Redesigning a two-helix minibinder against coactosin-like protein, one substitution at a time

Coactosin-like protein is a small actin-binding protein, and the part of it considered here is mostly one face of a helix. That face poses a mixed chemical problem. Small residues (glycine, alanine, serine, threonine) leave shallow ground with few deep pockets to fill. Lysines are scattered among them, offering partners to acids and trouble to other basic groups. A methionine at one end gives a greasy contact, while a nearby strand contributes a glutamate that can repel a binder's acids. A good binder has to cover the shallow part closely, answer the lysines with the right charge, and keep polar groups satisfied around the edge. Every statement about binding below comes from computer prediction, and neither the structures nor the outcomes were measured in a laboratory.

Target, coactosin-like protein: MVAVDRDGLFSAYEAVRDDKTEEEWALFGYDDSNTVVHLKSGSQYDDFLTELKDEERCYAYLRIQSGDELSKRAKFVFVAWIGENVSGMKKAKVGTDKSSVKAVLKNFAIEISTGEKHELELEEVRAAVRKAGGANYGTGQ

Starting binder, 63 residues: SNFDPPTDITVKRLMAMTEITDQEITRLQQLGRRRNEARIRELQAILETLKRITEAVLEAAAQ

This is the structural model for those sequences.
């Protein structure tokens, strides 16, 4: 079982969810002890994208505005970033560790696990959020 | 870096089982964490077993 800094993760998660903060995203990753910790937060989406490296693995919690111009609302997205150059062992660990991270970052509309930066472009993420909302019609959720 | 074909297939299957287990845990947590606590714990134990097997396979292949 992976060690998680639950208080640090939860504090950053709550800040992203809070309408009164400027924080639009939070980044989480492994420290030297292989504990998952809060690394940084920000307000500019492009800054989040610059944190994503092919050699690194991390997790993110994103605040995404969704809806038309008359009824925008925030939706939240969990991201598991697994860079293309990350070792097979580290890739496998993300696959098993993310459940422990999601136990703290528990409220989100969709999950995106990727090593492809283009899948995390803002309009792609907005489209994924809209699609998930539409798909819920058919399942009753 | 690729492994030999039997190892690649084994790791791919372990990662697929891991993903299925993770998604079920997520689903149960979103439906009701306290209501589903016992089942979530069972799945988390399975997930830990899959992690240990996967790590052993990868370590053996790196020899």
């Amino acid at each position: 079982m992976v060690a998680v800094d639950r208080d640090g993760l939860f504090s950053a998660y709550e800040a992203v969810r809070d309408d009164k903060t400027e924080e639009e995203w939070a980044l989480f990753g492994y420290d030297d002890s292989n504990t998952v910790v809060h690394l940084k937060s920000g307000s500019q989406y492009d800054d989040f994208l610059t944190e994503l490296k092919d050699e690194e693995r991390c997790y993110a919690y994103l605040r995404i505005q969704s809806g038309d111009e008359l009824s925008k609302r925030a939706k939240f997205v969990f991201v598991a970033w697994i860079g293309e150059n990350v070792s097979g062992m580290k890739k496998a660990k993300v696959g098993t560790d993310k459940s422990s991270v999601k136990a703290v970052l528990k409220n989100f509309a969709i999950e995106i696990s990727t090593g492809e930066k283009h899948e995390l472009e803002l309009e792609e993420v907005r489209a994924a959020v809209r699609k998930a909302g539409g798909a819920n019609y058919g399942t009753g959720q | 870096s690729n492994f030999d074909p039997p190892t690649d297939i084994t790791v791919k299957r372990l990662m697929a089982m891991t993903e299925i287990t993770d998604q079920e845990i997520t689903r149960l947590q979103q439906l009701g964490r306290r209501r589903n606590e016992a089942r979530i714990r069972e799945l988390q134990a399975i997930l830990e077993t899959l992690k240990r097997i996967t790590e052993a396979v990868l370590e053996a292949a790196a020899q």

The binder places two helices on the target. In helix 1, T18 lay against the target's G95 and T96, and I25 against S99. D22 formed salt bridges with the target's K98 and K102, although it also sat near the acidic E111. At the end of that helix, Q30 hydrogen-bonded to the backbone of F108, and in the loop that follows, R33 sat close to K106. In helix 2, K51 touched T96 and paired with D97 but had K93, another lysine, nearby, while L58 and E59 covered M89. In each round one substitution was made in the parent sequence, meaning the best design so far, and the result was compared with that parent.

The first round tested E48Q. In the parent sequence, E48 in helix 2 hydrogen-bonded to the backbone of the target's M1, at the edge of the interface. Predicted binding affinity following E48Q turned out about unchanged, so the starting design remained the parent. Q48 kept only a faint contact with M1. Glutamine is close to glutamate in size but has no charge, which suggests that the charge mattered little here.

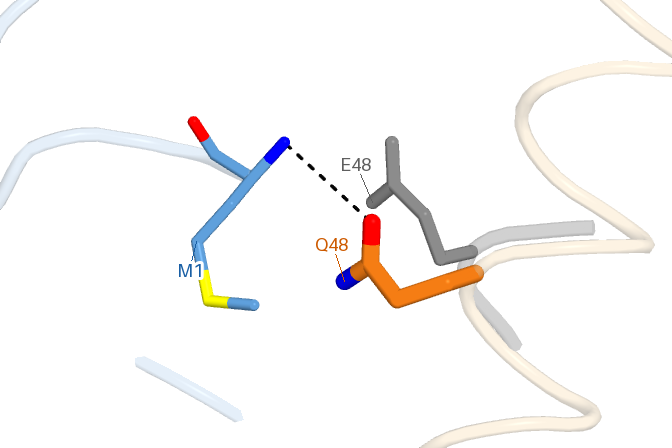
Close-up of E48Q, with the old side chain in gray, the new one in orange and the target's M1 in blue. Each close-up shows one of several predicted models, with close polar atoms joined by dashes; a bond that most other predictions lack is treated as absent in the text.

The next round tested R33E, in the loop between the helices. R33 hydrogen-bonded to the backbone of the target's A103 and rested against that residue, but its positive charge was close to the target's K106. Following R33E, the complex with the target was predicted to be more stable, and the substitution was carried forward. E33 itself held no lasting contact with the target, while the binder's Q30 now hydrogen-bonded to the backbone of K106. The likely reason is that a positive charge had been removed from beside a lysine.

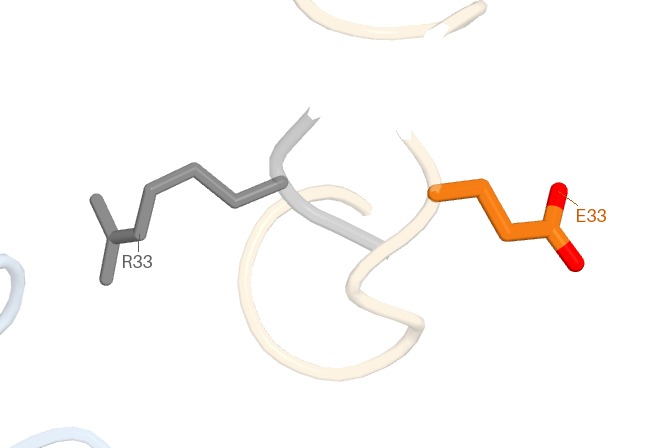
Close-up of R33E, with the old binder laid onto the new pose and no target residue close enough to be drawn.

T18F came next, in helix 1. T18 was a small side chain lying against the target's G95 and T96. Assessed by prediction, the binder with T18F outperformed the parent sequence and replaced it. F18 covered A92 and G95. Around it, the binder's I25 touched S99, Q44 hydrogen-bonded to S99, and K51 reached A92, while Q23 lost its hydrogen bond to E111 and E48 its bond to the backbone of M1. A plausible reading is that the large, flat phenylalanine covered more of this shallow surface than threonine could.

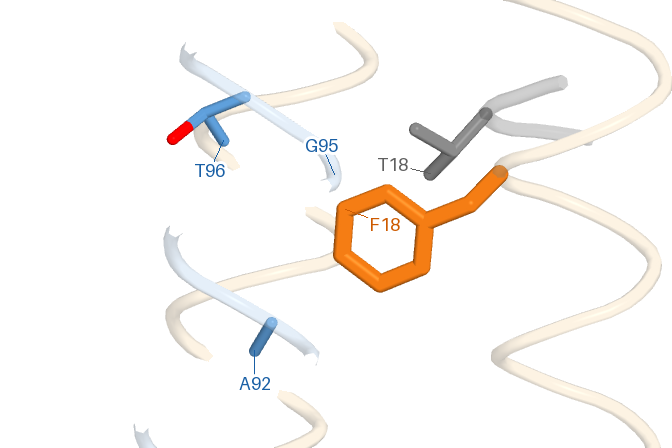
Close-up of T18F, with the target's A92, G95 and T96 drawn.

The following round tested Q29Y, further along helix 1, where Q29 hydrogen-bonded to the backbone of the target's S99. The binder with Q29Y should, by prediction, bind the target far less avidly than the parent sequence, which was therefore kept. Y29 made only slight contact with A103. The binder's E33 gained a salt bridge with K106, but the hydrogen bonds from Q30 to the backbone of K106 and from Q44 to S99 both disappeared. The bulkier tyrosine probably did not fit where glutamine had, at the cost of several polar contacts.

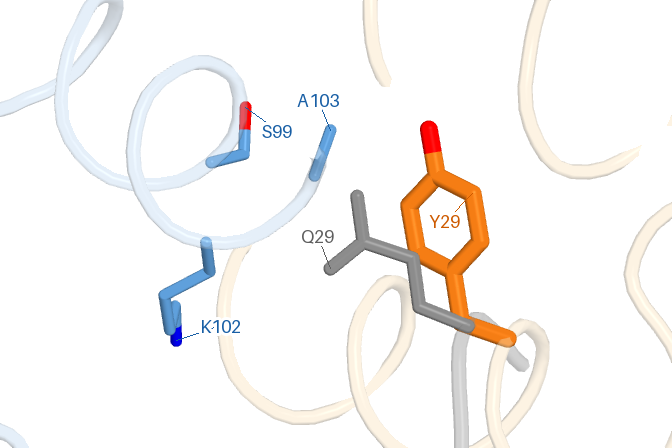
Close-up of Q29Y, with the target's S99, K102 and A103 drawn.

M15T was tried next, near the start of helix 1. In the parent sequence M15 only grazed the target's K91. With M15T in place, the binder was predicted to bind the target far less readily, and the parent sequence stayed as it was. The model did not settle on a trustworthy placement for the variant, so its contacts cannot be read. Threonine is shorter and more polar than methionine, but so light a contact does not by itself explain so large a loss.

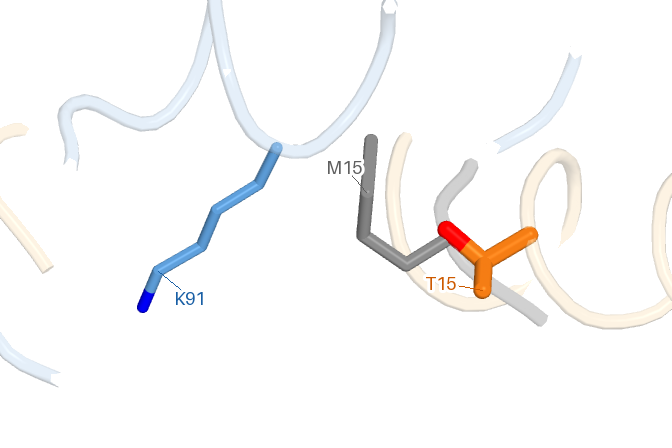
Close-up of M15T, with the target's K91 drawn.

Attention then moved to helix 2 with L47F. L47 rested against the target's T96, in a neighborhood that also includes G95 and S99. Predicted binding affinity following L47F turned out far lower, and the substitution was dropped. No reliable placement emerged for this variant either. Phenylalanine is larger than leucine, and the extra bulk may have been hard to accommodate, though without a dependable pose this remains a guess.

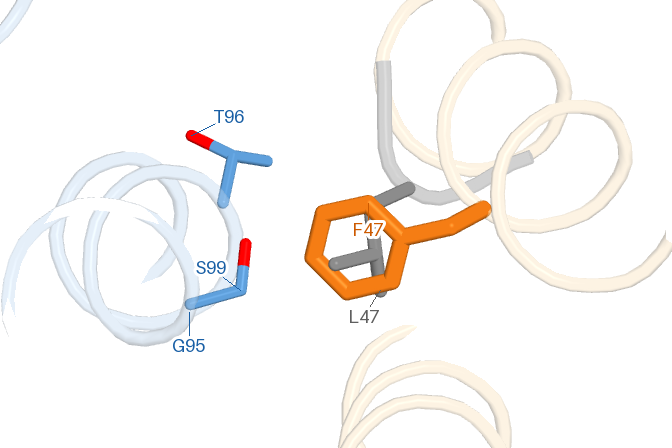
Close-up of L47F, with the target's G95, T96 and S99 drawn.

The same position was tested again with L47M, replacing the same leucine and its contact with T96. Following L47M, the complex with the target was predicted to be far less stable, so L47 stayed. Once more the binder could not be placed with confidence. Methionine is about as greasy as leucine and not much different in size, so simple chemistry does not account for the scale of this result.

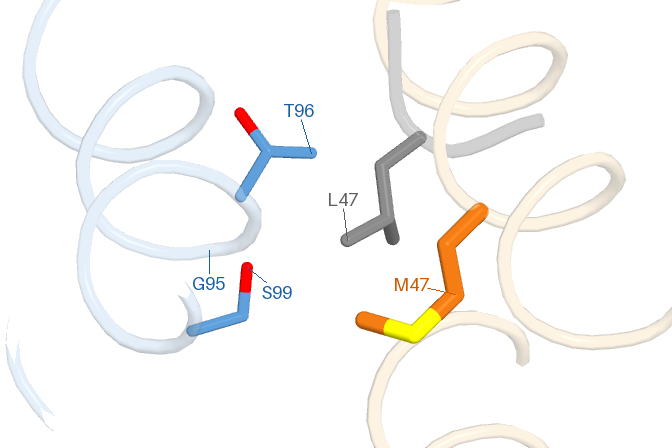
Close-up of L47M, with the target's G95, T96 and S99 drawn.

K51Y came next, one helical turn further along helix 2. K51 lay over the target's A92, K93 and T96, which put one lysine against another. Assessed by prediction, the binder with K51Y outperformed the parent sequence and became the new parent. Y51 covered M89, A92 and K93. Nearby, the binder's M15 now rested on A92 and F18 also reached T96. The likely gain was twofold: a positive charge left the neighborhood of K93, and an aromatic ring took its place over a largely nonpolar patch.

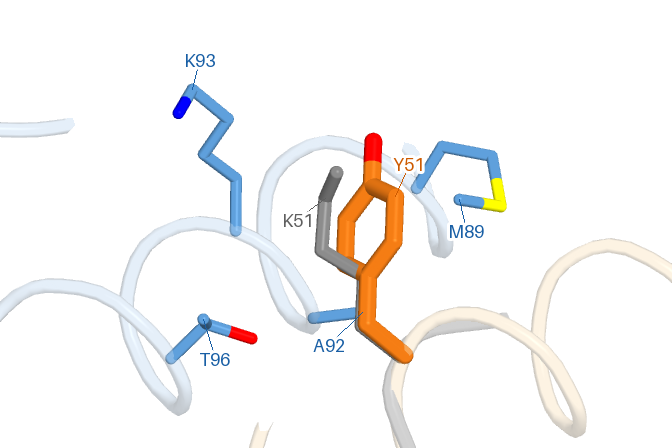
Close-up of K51Y, with the target's M89, A92, K93 and T96 drawn.

The round after that returned to position 18 with F18I. F18 now lay across the target's A92, G95 and T96. The binder with F18I should, by prediction, bind the target far less avidly than the parent sequence, and F18 was retained. I18 still touched G95 and T96 but no longer A92, and the binder's Y51 lost its contact with M89. Isoleucine is greasy but smaller than phenylalanine and has no ring, so it probably left part of this surface uncovered.

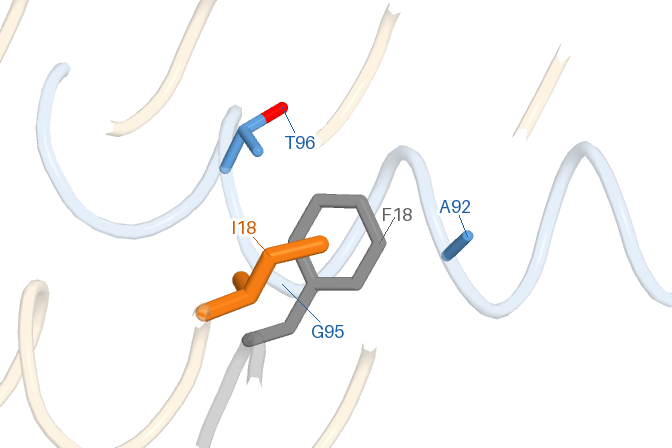
Close-up of F18I, with the target's A92, G95 and T96 drawn.

Q30E was tested next, near the end of helix 1, where Q30 hydrogen-bonded to the backbone of the target's K106. With Q30E in place, the binder was predicted to bind the target less readily, and the parent sequence was kept. E30 held no lasting contact. An acid near a lysine might have been expected to help, yet here it did not make up for the lost hydrogen bond, which seems the likeliest cause of the decline.

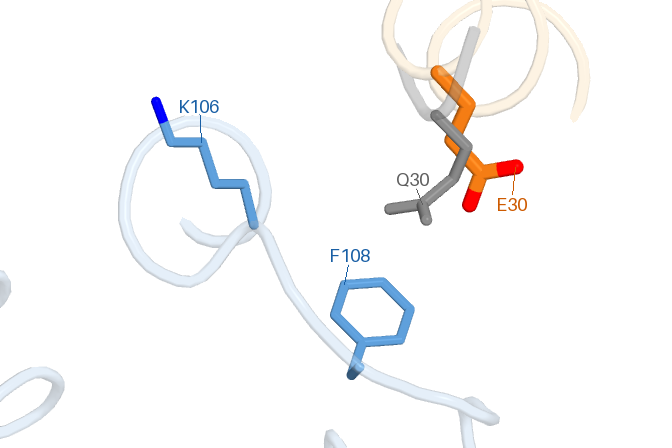
Close-up of Q30E, with the target's K106 and F108 drawn.

E55M followed, in helix 2. E55 lay against the target's M89. Predicted binding affinity following E55M turned out far lower, and E55 was kept. M55 still touched M89, but the binder's Y51 no longer did. The new side chain is greasy where the old one was charged, and it may have disturbed its neighbor more than it helped the target contact.

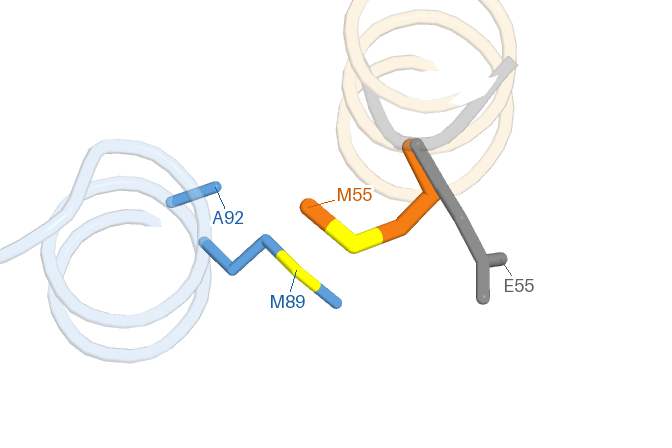
Close-up of E55M, with the target's M89 and A92 drawn.

The next round tested D22Y, in the middle of helix 1. D22 formed salt bridges with the target's K98 and K102, despite having the acidic E111 nearby. Following D22Y, the complex with the target was predicted to be far less stable, and D22 stayed in the parent sequence. The variant had no dependable placement. Tyrosine carries no negative charge to answer the two lysines, which probably explains much of the loss.

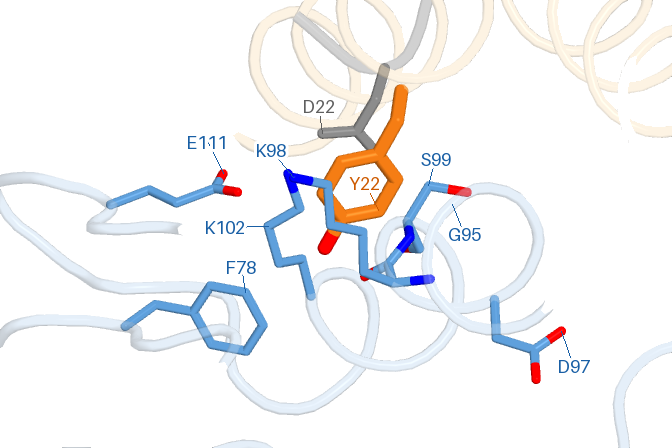
Close-up of D22Y, with the variant laid onto the earlier design's pose and the target's F78, G95, D97, K98, S99, K102 and E111 drawn.

Position 48 came up again with E48A. By now E48 had only faint contact with the target's M1 and T96. Assessed by prediction, the binder with E48A performed about like the parent sequence, which was left unchanged. A48 had no lasting contact with the target. With so little touching the target beforehand, shortening the side chain probably had little to disrupt.

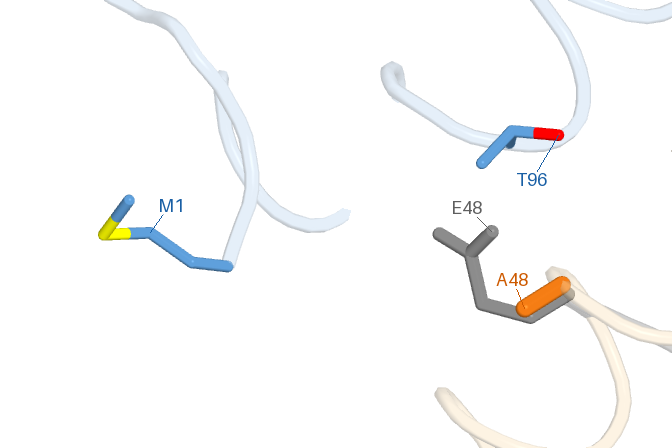
Close-up of E48A, with the target's M1 and T96 drawn.

E55R then reversed the charge at position 55, where E55 rested against the target's M89. The binder with E55R should, by prediction, bind the target about as avidly as the parent sequence, so E55 was kept. R55 also lay against M89. Glutamate and arginine have opposite charges but are both long and polar, so the sign of the charge appears to matter little here.

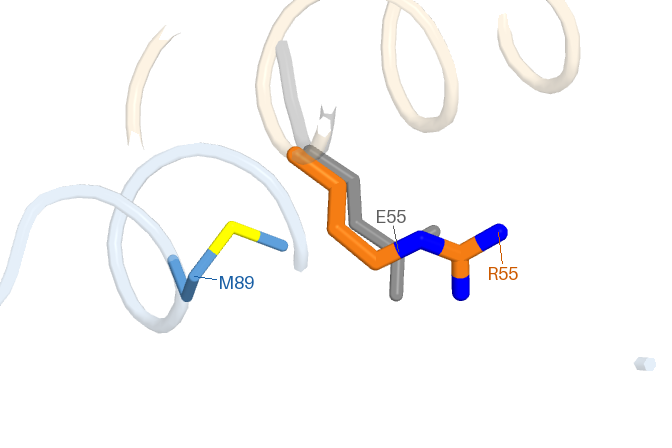
Close-up of E55R, with the target's M89 drawn.

E55L was tested at the same position, again replacing the glutamate that touched M89. With E55L in place, the binder was predicted to bind the target far less readily, and the parent sequence was kept. L55 still met M89, but the binder's Y51 lost its own contact there, as it had with E55M. Taken with the arginine result, this suggests that the position prefers a charged, polar side chain to a greasy one.

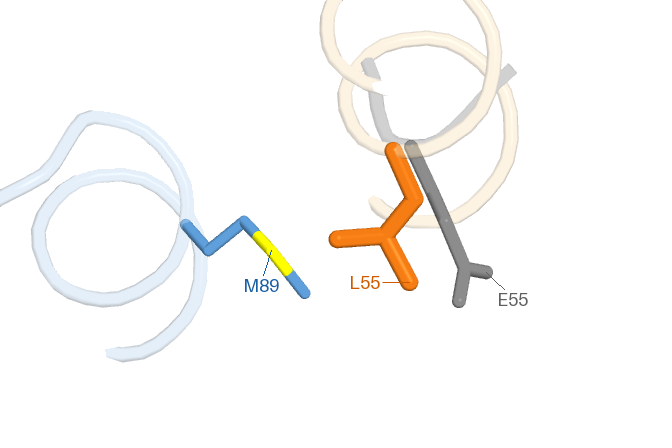
Close-up of E55L, with the target's M89 drawn.

L47V returned to position 47, where L47 lay against the target's T96. Predicted binding affinity following L47V turned out about unchanged, and L47 was kept for the time being. V47 still touched T96, though the binder's F18 no longer did. Valine is a slightly smaller greasy residue, and it seems to have been a near-equivalent replacement.

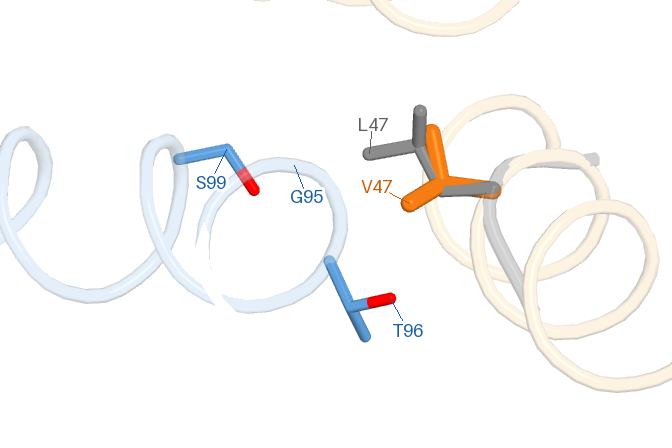
Close-up of L47V, with the target's G95, T96 and S99 drawn.

L47Q was then tested, replacing the same leucine and its contact with T96. Following L47Q, the complex with the target was predicted to be more stable, and the substitution was carried forward. Q47 made only light contact with G95, T96 and S99, while the binder's Y51 now reached T96 and E19 was no longer close to the like-charged E111. A polar side chain may suit the hydroxyl-bearing T96 and S99, but that does not explain why valine was tolerated and methionine was not.

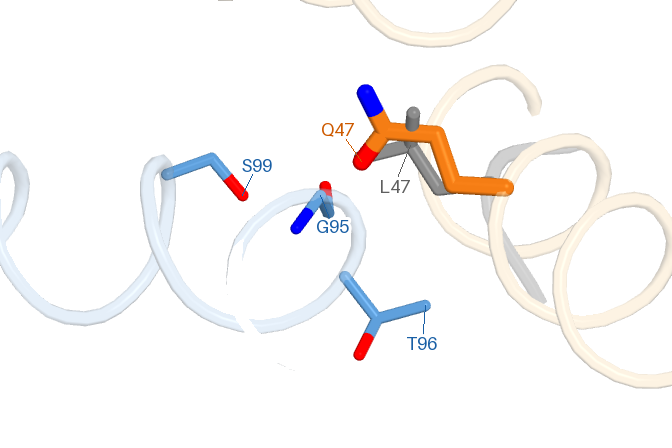
Close-up of L47Q, with the target's G95, T96 and S99 drawn.

L58A was tested toward the end of helix 2, where L58 covered the target's G88 and M89. Assessed by prediction, the binder with L58A fell far short of the parent sequence, which was kept. A58 still touched M89 but no longer G88. Alanine is much smaller than leucine, so the loss of greasy contact is the likely cause.

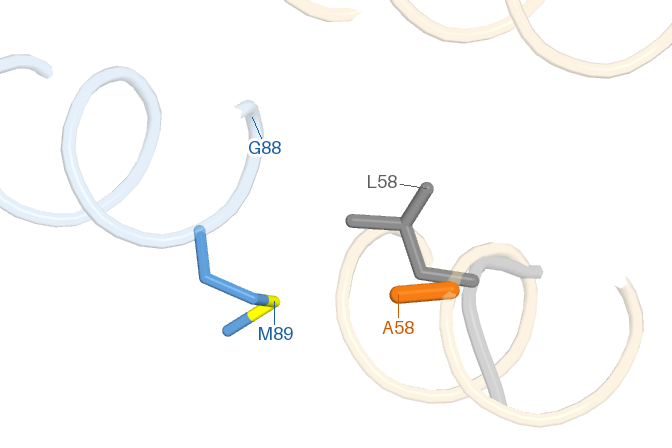
Close-up of L58A, with the target's G88 and M89 drawn.

The best design overall therefore carried four substitutions, R33E, T18F, K51Y and L47Q, and was predicted to bind far better than the starting design.

Final binder: SNFDPPTDITVKRLMAMFEITDQEITRLQQLGERRNEARIRELQAIQETLYRITEAVLEAAAQ

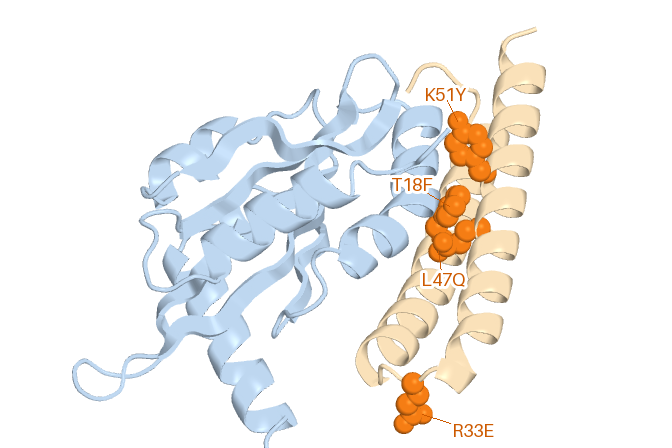
The whole final complex, with the target in pale blue, the binder in pale orange and the side chains that differ from the start as orange spheres.

The predictions favor a binder that covers this target's shallow helix with broad side chains. Position 18 did best with phenylalanine over A92, G95 and T96; threonine and isoleucine both did worse. Position 51 favored tyrosine over lysine, next to K93 and against M89 and A92. Position 58 called for a leucine-sized greasy residue over G88 and M89. M15 also seemed worth keeping, although its contacts do not fully say why.

Charge needs to be matched place by place. An acid at position 22, facing K98 and K102, appeared important, and a basic residue at position 33, close to K106, was best avoided. Being near a lysine was not reason enough to add an acid, however: at position 30 glutamine outdid glutamate, apparently through its hydrogen bond to the target's backbone. Glutamine was also preferred to tyrosine at position 29.

Greasy residues did not help everywhere. Position 55 accepted glutamate or arginine but not methionine or leucine, even though all four touched M89. Position 47 favored glutamine, tolerated leucine and valine, and did poorly with methionine and phenylalanine, a pattern that neither size nor polarity fully explains. Position 48 mattered little, whether it held glutamate, glutamine or alanine. The predictions thus favor putting large nonpolar groups at positions 18, 51 and 58, keeping the acid at 22, and leaving polar side chains at 29, 30, 47 and 55.